Heavy-chain substitutions in an antibody against a bacterial STAS domain protein

The target is a bacterial STAS domain-containing protein: MTLRIERISGKGKTRIRLSGEFRSEQVDQVKTEIECGGPRVALDLEEVDLVDVEGIHFLNACKAEGIPILHCSPYIREWMLREQGRPQARTNKRKKGQGSLGE

The starting binder is an antibody Fv: VH: QVQLVQSGAEVKKPGASVKVSCKASGYRKGLEDIHWVRQAPGQGLEWMGYIKLYSGDAKYAQNFQDRVTMTRDTSISTAYMELSRLRSDDTAVYYCARAMTAQSASGFFAYWGQGTTVTVSS VL: DIVMSQSPSSLSASVGDRVTITCKSSQSLYNSNKNKNFLAWYQQKPGKSPKLLIYWASSLDSGVPDRFSGSGSGTDFTLTISSLQPEDFATYYCQQFYSGFTFGQGTKLEIK

Folding the sequences together gives this model.
């Protein structure tokens, strides 16, 4: 058991508590819980021990979509900030070629 | 309201490439996995692959792995599908679709783009 | 790869008829942990995008009329339209999402 997901609902709000290791293979399950939780859902990371880089990207996407990230450890918070500054993956700008500059 | 809006029709010659765009809008657009499905004239539906908008990770159907590239631009919530070395049998309508996740990465498609017709002819 | 086979390839029917379309998979689509069959049905009209009708073999998508129903388990699945309406003449596809994503070849339902 690497991740446990617990849904806590009340007063028209839903909190999704994650416990253990949040890795890329669990992202789809967490997305399902968010969808079932409706428009007023938050992610609670208090009991998250480990996250991988895809988990970080997902958390940043959640935050960008207005989903609160609760009880985020300083380690995870700093990693999330660092990844927000990275360029997008892959551009197909051009094939390898050589340019020459002259006077 | 969730919408998927695709780029317009394309006419290409054999050997060329085509790049189709799919803009996601509405509720939680940045969390979507965008799938690509094509349909040749008079034929059925054929899954090509998907891309995760939030990470850029993509997976391709085995038949397309050598010729397809999927990318995205998170700033405009847009996914792209590029198919290279086009042949006449690549003539098809290309759809993007959002999988409604049913507790797995392998989902069913509740939302579809309008389709992009790509014609490959000499 | 999971192969999906639909039958019939086409059929003609009249408004008010009961219609059944079958879909067979090369492997079981039943997931015992979730107690679900990973099978969906779509409707597609000429010139239009596919529309989801049924997921998990038997669950109706929101807004789909009650005359549509899905049944079956494992490898054998059926879409039933209990009383055809004029707007139901279309092509129908099954799709597995157990391992990868594959569609049946389609069943064209035509007006008699």
């Amino acid at each position: 058991m690497t991740l446990r997901i617990e849904r806590i609902s009340g007063k028209g709000k839903t909190r999704i508590r994650l416990s253990g290791e949040f890795r890329s293979e669990q992202v789809d399950q967490v997305k399902t819980e968010i969808e079932c939780g409706g428009p007023r859902v938050a992610l609670d990371l208090e009991e998250v021990d480990l996250v991988d880089v895809e988990g970080i990207h997902f958390l940043n996407a959640c935050k960008a979509e207005g989903i609160p990230i609760l009880h985020c450890s300083p380690y995870i918070r700093e990693w999330m900030l660092r990844e927000q500054g990275r360029p997008q993956a892959r551009t197909n700008k051009r094939k390898k070629g050589q340019g020459s500059l002259g006077e | 309201q969730v919408q998927l809006v695709q780029s317009g029709a394309e006419v290409k010659k054999p050997g060329a490439s085509v790049k189709v765009s799919c803009k996601a809008s509405g509720y939680r657009k940045g969390l979507e996995d965008i799938h690509w499905v094509r349909q040749a004239p008079g034929q059925g539906l054929e899954w090509m692959g998907y891309i995760k908008l939030y990470s850029g990770d993509a997976k391709y159907a085995q038949n397309f792995q050598d010729r397809v590239t999927m990318t995205r631009d998170t700033s405009i919530s847009t996914a792209y599908m590029e198919l290279s070395r086009l042949r006449s049998d690549d003539t098809a309508v290309y759809y993007c679709a959002r999988a409604m996740t049913a507790q797995s990465a392998s989902g069913f498609f509740a939302y579809w783009g309008q389709g992009t017709t790509v014609t490959v002819s000499s | 790869d999971i192969v999906m086979s639909q039958s019939p390839s086409s059929l003609s029917a009249s408004v008010g008829d009961r219609v059944t379309i079958t879909c067979k998979s090369s492997q079981s689509l039943y997931n015992s942990n979730k107690n679900k069959n990973f099978l969906a049905w779509y409707q597609q009209k000429p010139g239009k995008s596919p529309k989801l009708l049924i997921y998990w073999a038997s669950s109706l998508d929101s807004g789909v009329p009650d005359r549509f129903s899905g049944s079956g388990s494992g490898t054998d699945f059926t879409l039933t339209i209990s009383s055809l309406q004029p707007e139901d003449f279309a092509t129908y596809y099954c799709q597995q999402f157990y391992s990868g994503f594959t569609f049946g070849q389609g069943t064209k339902l035509e007006i008699k």

The site is mostly helical. The target offers a hydrophobic patch at Phe58, Ala61 and Cys62, accessible loop backbone around Gly38, and charged side chains at Asp28, Lys31, Glu35, Glu54 and Glu65. The starting antibody meets it mainly through CDR-H1 and CDR-H2. Numbering is sequential along each chain, and antibody residues carry their chain's name, heavy or light. All structures and outcomes here are model predictions, so experiments might show otherwise. Each round is compared with the template, the best design so far.

Round 1. Heavy Asp33, in CDR-H1, forms a salt bridge with target Lys31 but lies near the like charge of target Asp28. How does heavy p.Asp33Asn look for binding? Result: Unremarkable, with predicted binding about the same, so the template stays. The asparagine only grazes target Lys31, and heavy Lys52 loses its salt bridge to target Asp28. Relief from repulsion may roughly cancel the lost attractions.

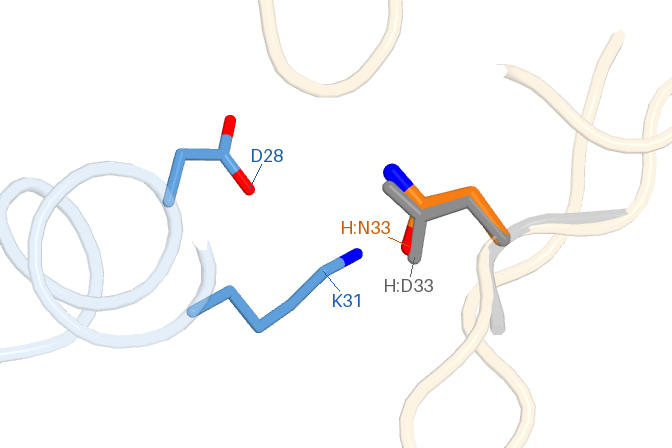
Heavy p.Asp33Asn beside target Asp28 and Lys31, with the old binder laid onto the new pose, the old side chain gray, the new one orange and target residues blue. These views use one predicted model apiece and draw its polar contacts as dashes; some don't hold up in repeat predictions, and the text doesn't count them.

Round 2. Heavy Lys29 in CDR-H1 just brushes target Glu65, and heavy Gln103 in CDR-H3 has no consistent partner. Would you rate heavy p.Lys29Val with p.Gln103Ser as positive, negative or null for affinity? Result: Positive, as computed, and both substitutions enter the template. The serine packs against target Thr32 and hydrogen-bonds to it, while the valine remains marginal. The pose shifts, and heavy Tyr27 leaves target Pro39. A compact polar side chain may fit the helix better, but either substitution could be responsible.

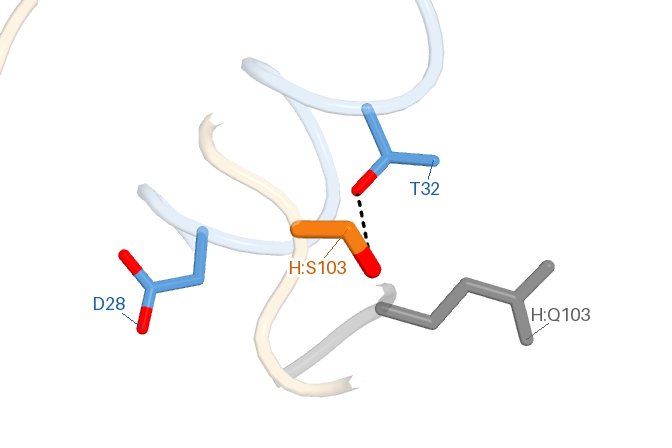
Heavy p.Gln103Ser near target Asp28 and Thr32, with the old binder laid onto the new pose.

Round 3. The backbone of heavy Ala102, in CDR-H3, hydrogen-bonds to target Glu35. If you tried heavy p.Ala102Ser, what would you anticipate? Result: Essentially no change in predicted binding, and the template keeps alanine. The pose moves, leaving the serine in only faint contact with target Glu35. That backbone bond appears dispensable in this setting.

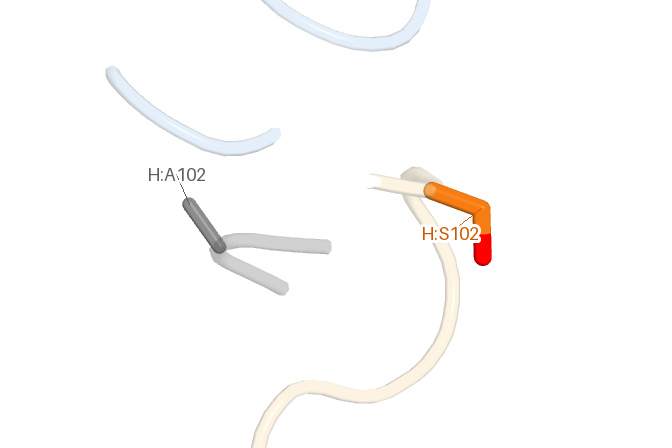
Heavy p.Ala102Ser, with the old binder laid onto the new pose and no target residue near enough to draw.

Round 4. In CDR-H1, heavy Arg28 hydrogen-bonds to the backbone of target Ile34 and Gly38 and rests against target Glu65 and Ile67. Heavy Leu31 covers target Phe58, Ala61, Cys62 and Glu65, its backbone bonding to target Lys31. Does heavy p.Arg28His with p.Leu31Lys give the target a stronger partner? Result: No, a far weaker one by prediction, and the template stands. The variant cannot be placed reliably on the target. Histidine plausibly lacks arginine's reach, while lysine would bring charge into a hydrophobic patch, though their effects cannot be separated.

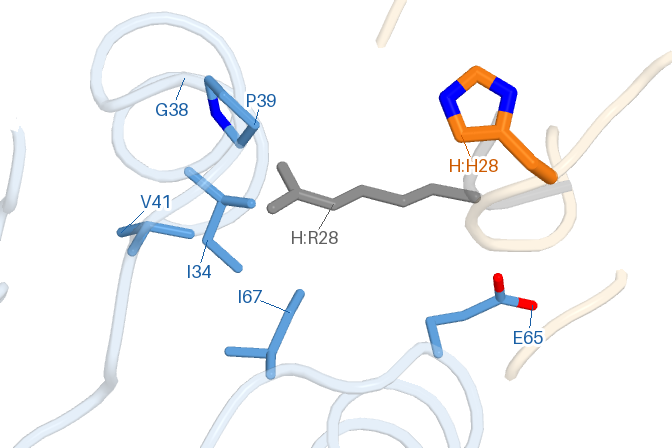
Heavy p.Arg28His laid onto the template's pose, near target Ile34, Gly38, Glu65 and Ile67.

Round 5. Heavy Leu31 sits on that hydrophobic patch, and heavy Ser104 in CDR-H3 lies against target Asp28. Would heavy p.Leu31Trp with p.Ser104Ile leave the antibody binding any differently? Result: Yes, far more weakly in the model, so neither is kept. No trustworthy pose emerges. Tryptophan is hydrophobic but may be too bulky for the space leucine fills, and isoleucine may be a poor neighbour for a carboxylate.

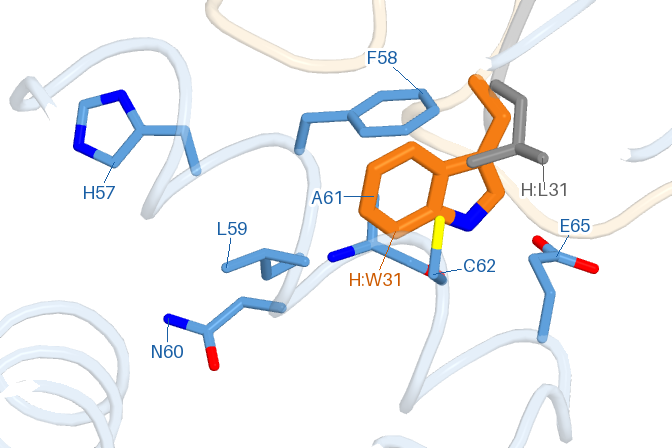
Heavy p.Leu31Trp laid onto the template's pose, near target Phe58, Ala61, Cys62 and Glu65.

Round 6. Heavy Ala102 bonds through its backbone to target Glu35, and heavy Ser103 hydrogen-bonds to target Thr32. How does heavy p.Ala102Tyr with p.Ser103Leu look? Result: Poor; predicted binding deteriorates, and the template is unchanged. In a shifted pose, the tyrosine leans on target Glu35 and the leucine scarcely reaches target Thr32. Both hydrogen bonds are gone, and the added bulk seems to offer little in return.

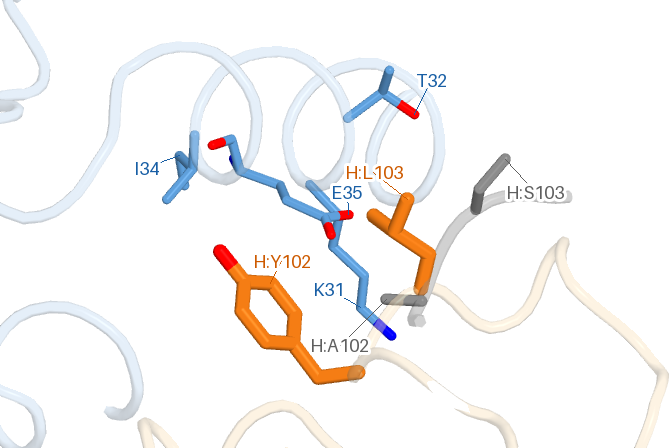
Heavy p.Ala102Tyr and p.Ser103Leu near target Lys31, Thr32, Ile34 and Glu35, with the old binder laid onto the new pose.

Round 7. Heavy Gly30 in CDR-H1 makes a backbone hydrogen bond to target Glu65, while heavy Asp57 in CDR-H2 faces the like charge of target Glu54. Is heavy p.Gly30Leu with p.Asp57Asn positive, negative or null for affinity? Result: Positive by prediction, and both are carried forward. The leucine keeps the backbone bond and adds packing against target Glu65, and the asparagine hydrogen-bonds to target Glu54. As the pose adjusts, the backbone of heavy Val29 also bonds to target Glu65. Added packing, reduced repulsion or both could account for the gain.

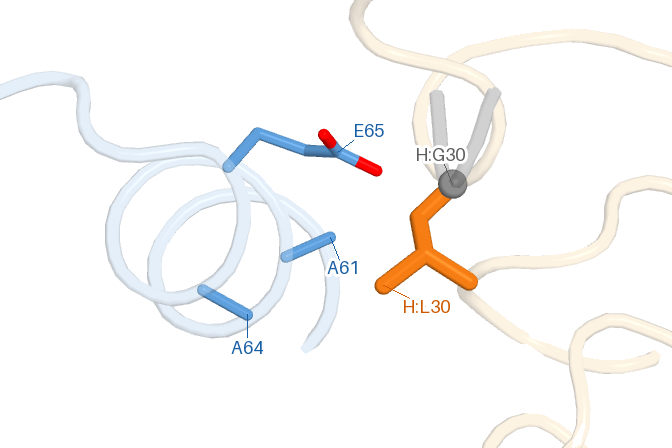
Heavy p.Gly30Leu beside target Ala61, Ala64 and Glu65.

Round 8. Heavy Leu31 still covers target Phe58, Ala61 and Cys62, while heavy Ala102 now only skims target Asp28 and Thr32. What would you anticipate from heavy p.Leu31Thr with p.Ala102Asn? Result: A steep decline in computed binding, so the template holds. The pose is too uncertain for contacts to be read. Threonine may be too short and polar for the patch, although the asparagine could share the blame.

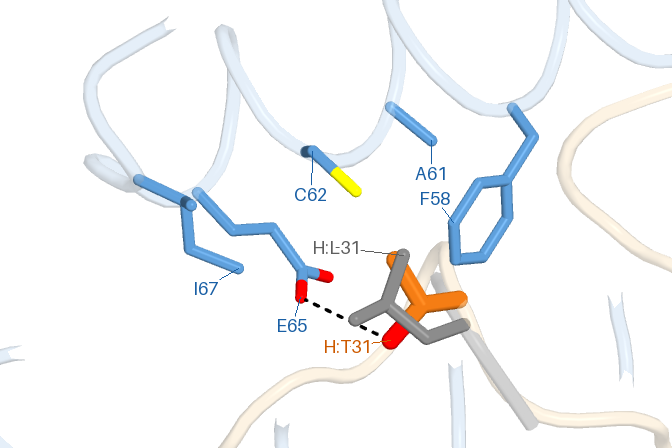
Heavy p.Leu31Thr with target Phe58, Ala61, Cys62, Glu65 and Ile67.

Round 9. Heavy Val29 and Leu30 both bond to target Glu65 through their backbones, and the leucine also packs against it. Does heavy p.Val29Lys with p.Leu30Lys make a stronger partner? Result: No, a weaker one as modelled, and both are set aside. The backbone bonds survive, and heavy Lys30 lies against target Ala64 and Glu65, but neither lysine forms a salt bridge. The shifted pose even gains apparently favorable contacts, including a salt bridge from heavy Arg98 to target Glu35. The contacts do not explain the decline.

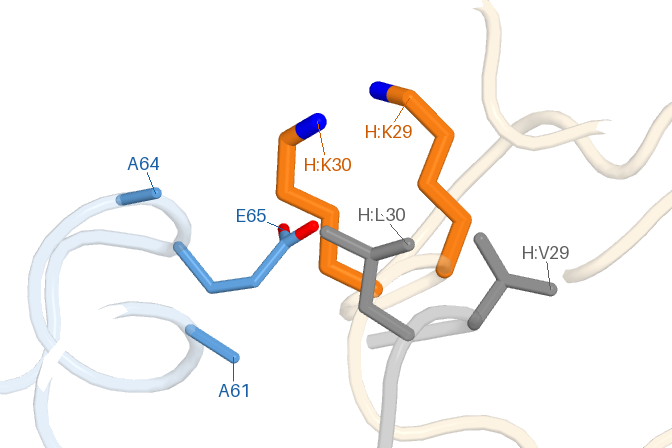
Heavy p.Val29Lys and p.Leu30Lys near target Ala61, Ala64 and Glu65.

Round 10. Heavy Glu32, in CDR-H1, lies close to another carboxylate, target Glu35. Would heavy p.Glu32Tyr leave the antibody binding any differently? Result: Yes, far more strongly by prediction, and this becomes the template. The tyrosine packs against target Glu35 and hydrogen-bonds to it, probably turning a repulsion into an attraction. The pose shifts too: heavy Arg28 trades a backbone bond with target Glu65 for a bond to the backbone of target Pro39, and heavy Leu30 reaches target Ala61. Heavy Tyr54 takes over hydrogen bonding to target Glu54 from heavy Ser55 and Asn57.

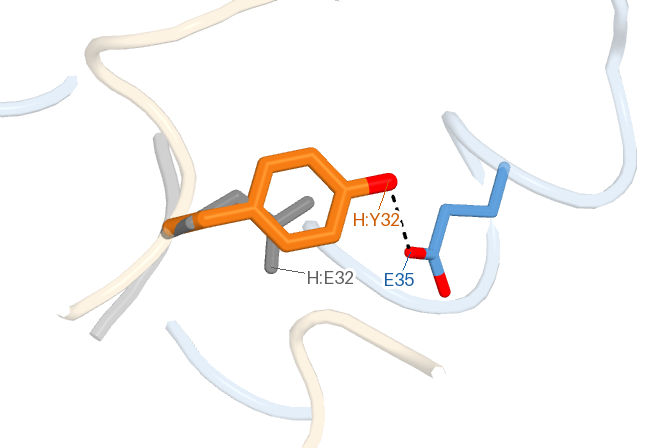
Heavy p.Glu32Tyr beside target Glu35.

Round 11. Heavy Arg28 now bonds to the backbone of target Gly38 and Pro39 while resting on target Glu65 and Ile67, and heavy Val29 retains its backbone bond to target Glu65. How does heavy p.Arg28Leu with p.Val29His look? Result: Very poor; predicted binding falls sharply, and the template stays. Leucine preserves the packing, both new residues hydrogen-bond to target Glu65, and heavy Tyr27 picks up the backbone of target Gly38. These contacts may not replace arginine's hold on the target loop, though losing valine could also matter.

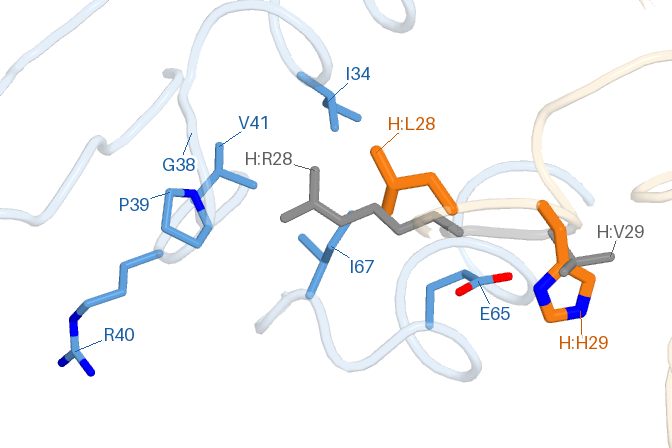
Heavy p.Arg28Leu and p.Val29His near target Gly38, Pro39, Glu65 and Ile67.

Round 12. Heavy Val29 engages target Glu65 through its backbone. Would you rate heavy p.Val29Ala as positive, negative or null? Result: Negative for computed affinity, so valine remains. The backbone bond persists and heavy Asn57 regains its bond to target Glu54, but the hydrogen bonds from heavy Arg28 to target Pro39 and from heavy Ser103 to target Asp28 disappear. Valine's branched side chain may act indirectly, by shaping the loop.

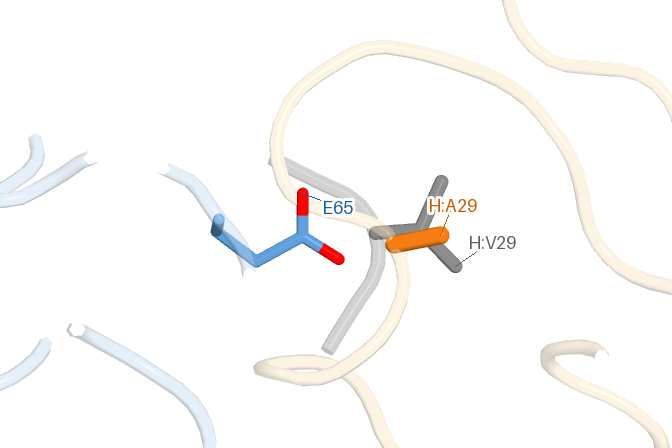
Heavy p.Val29Ala beside target Glu65.

Round 13. Heavy Arg28 holds the backbone of target Gly38 and Pro39. Heavy Tyr54, in CDR-H2, nestles among target Val27, Lys31, Glu54, His57 and Phe58, hydrogen-bonding to the glutamate. If you tried heavy p.Arg28Phe with p.Tyr54Gln, what would you expect? Result: A large decline in predicted binding, and neither is adopted. The model settles on no dependable pose. Phenylalanine's side chain cannot donate arginine's hydrogen bonds, and glutamine lacks a broad ring, so either loss could contribute.

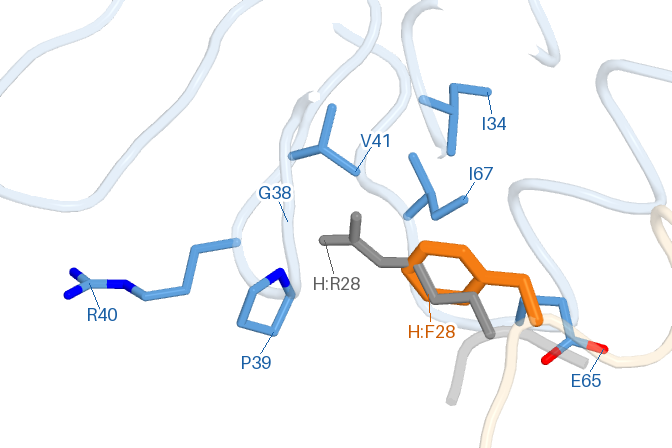
Heavy p.Arg28Phe near target Gly38, Pro39, Glu65 and Ile67.

Round 14. Heavy Tyr54 combines that ring packing with a hydrogen bond to target Glu54. Does heavy p.Tyr54Phe give the target a stronger partner? Result: No, a roughly equivalent one as modelled, and the template keeps tyrosine. Phenylalanine touches the same target residues without the hydrogen bond, suggesting that the hydroxyl adds little.

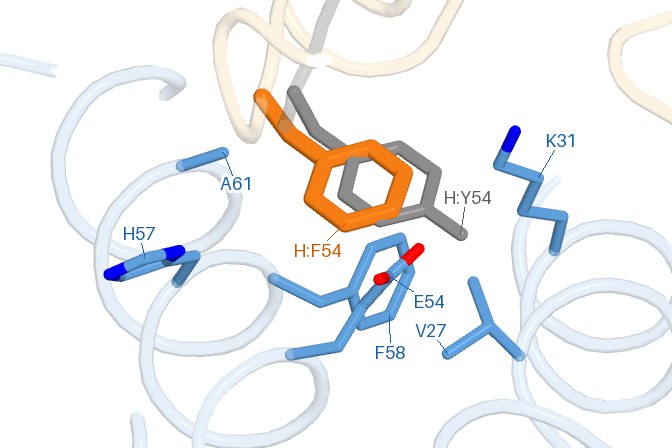
Heavy p.Tyr54Phe among target Val27, Lys31, Glu54, His57, Phe58 and Ala61.

Round 15. Heavy Ser103 hydrogen-bonds to target Asp28 in this template. Would heavy p.Ser103Glu leave the antibody binding any differently? Result: No, predicted binding is essentially the same, and serine stays. The glutamate packs against target Asp28 despite their like charges. In the shifted pose, heavy Lys52 moves away from target Lys31 and forms a salt bridge with target Glu54, while the backbone of heavy Ala102 bonds to target Lys31. These adjustments may offset the repulsion.

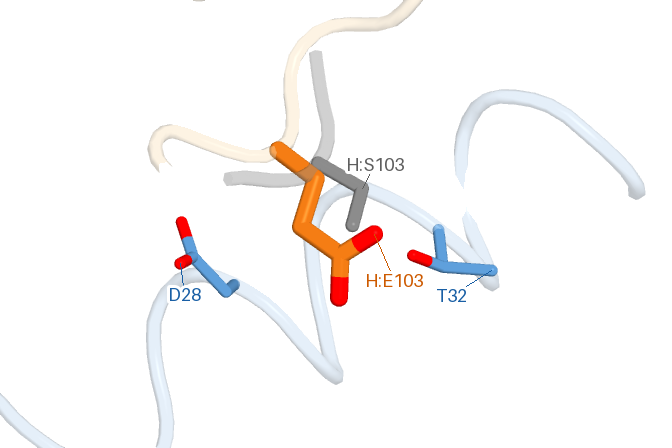
Heavy p.Ser103Glu beside target Asp28 and Thr32.

The best design overall is the template from round 10, carrying heavy p.Lys29Val, p.Gly30Leu, p.Glu32Tyr, p.Asp57Asn and p.Gln103Ser. Its interface is modelled with confidence, and its predicted binding is far better than that of the starting design.

Its sequence is: VH: QVQLVQSGAEVKKPGASVKVSCKASGYRVLLYDIHWVRQAPGQGLEWMGYIKLYSGNAKYAQNFQDRVTMTRDTSISTAYMELSRLRSDDTAVYYCARAMTASSASGFFAYWGQGTTVTVSS VL: DIVMSQSPSSLSASVGDRVTITCKSSQSLYNSNKNKNFLAWYQQKPGKSPKLLIYWASSLDSGVPDRFSGSGSGTDFTLTISSLQPEDFATYYCQQFYSGFTFGQGTKLEIK

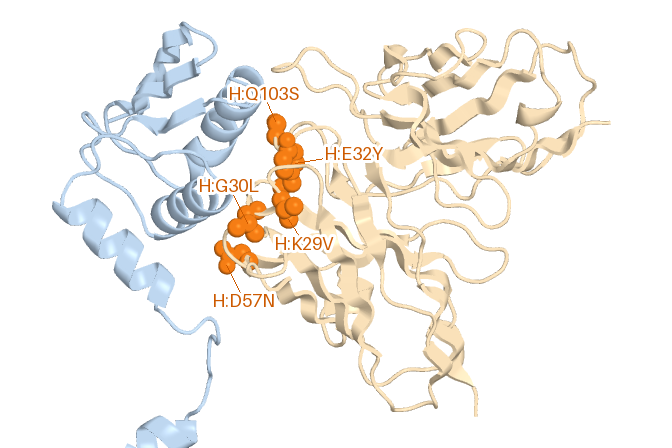
The whole final complex, with the target pale blue, the binder pale orange and side chains that differ from the start as orange spheres.

What, then, does this target want? The predictions favor a heavy-chain interface centred on CDR-H1, with heavy Arg28 reaching the target's loop backbone and heavy Leu31 fitting the hydrophobic patch. Every variant replacing either fares far worse, though always alongside a second substitution. They also favor valine at heavy 29, leucine at heavy 30 on the evidence of paired changes, and, most clearly, tyrosine over glutamate at heavy 32, opposite target Glu35.

Elsewhere, the predictions support an aromatic ring at heavy 54, with or without its hydroxyl, and possibly a neutral amide at heavy 57. Small residues serve at heavy 102 to 104, although heavy 103 tolerates glutamate. The choices to avoid appear to be an acid at heavy 32, a charged, oversized or short polar side chain at heavy 31, and bulky hydrophobic additions to CDR-H3. Acidic as the site is, positive charge is no automatic gain: lysines at heavy 29 and 30 together lower predicted affinity.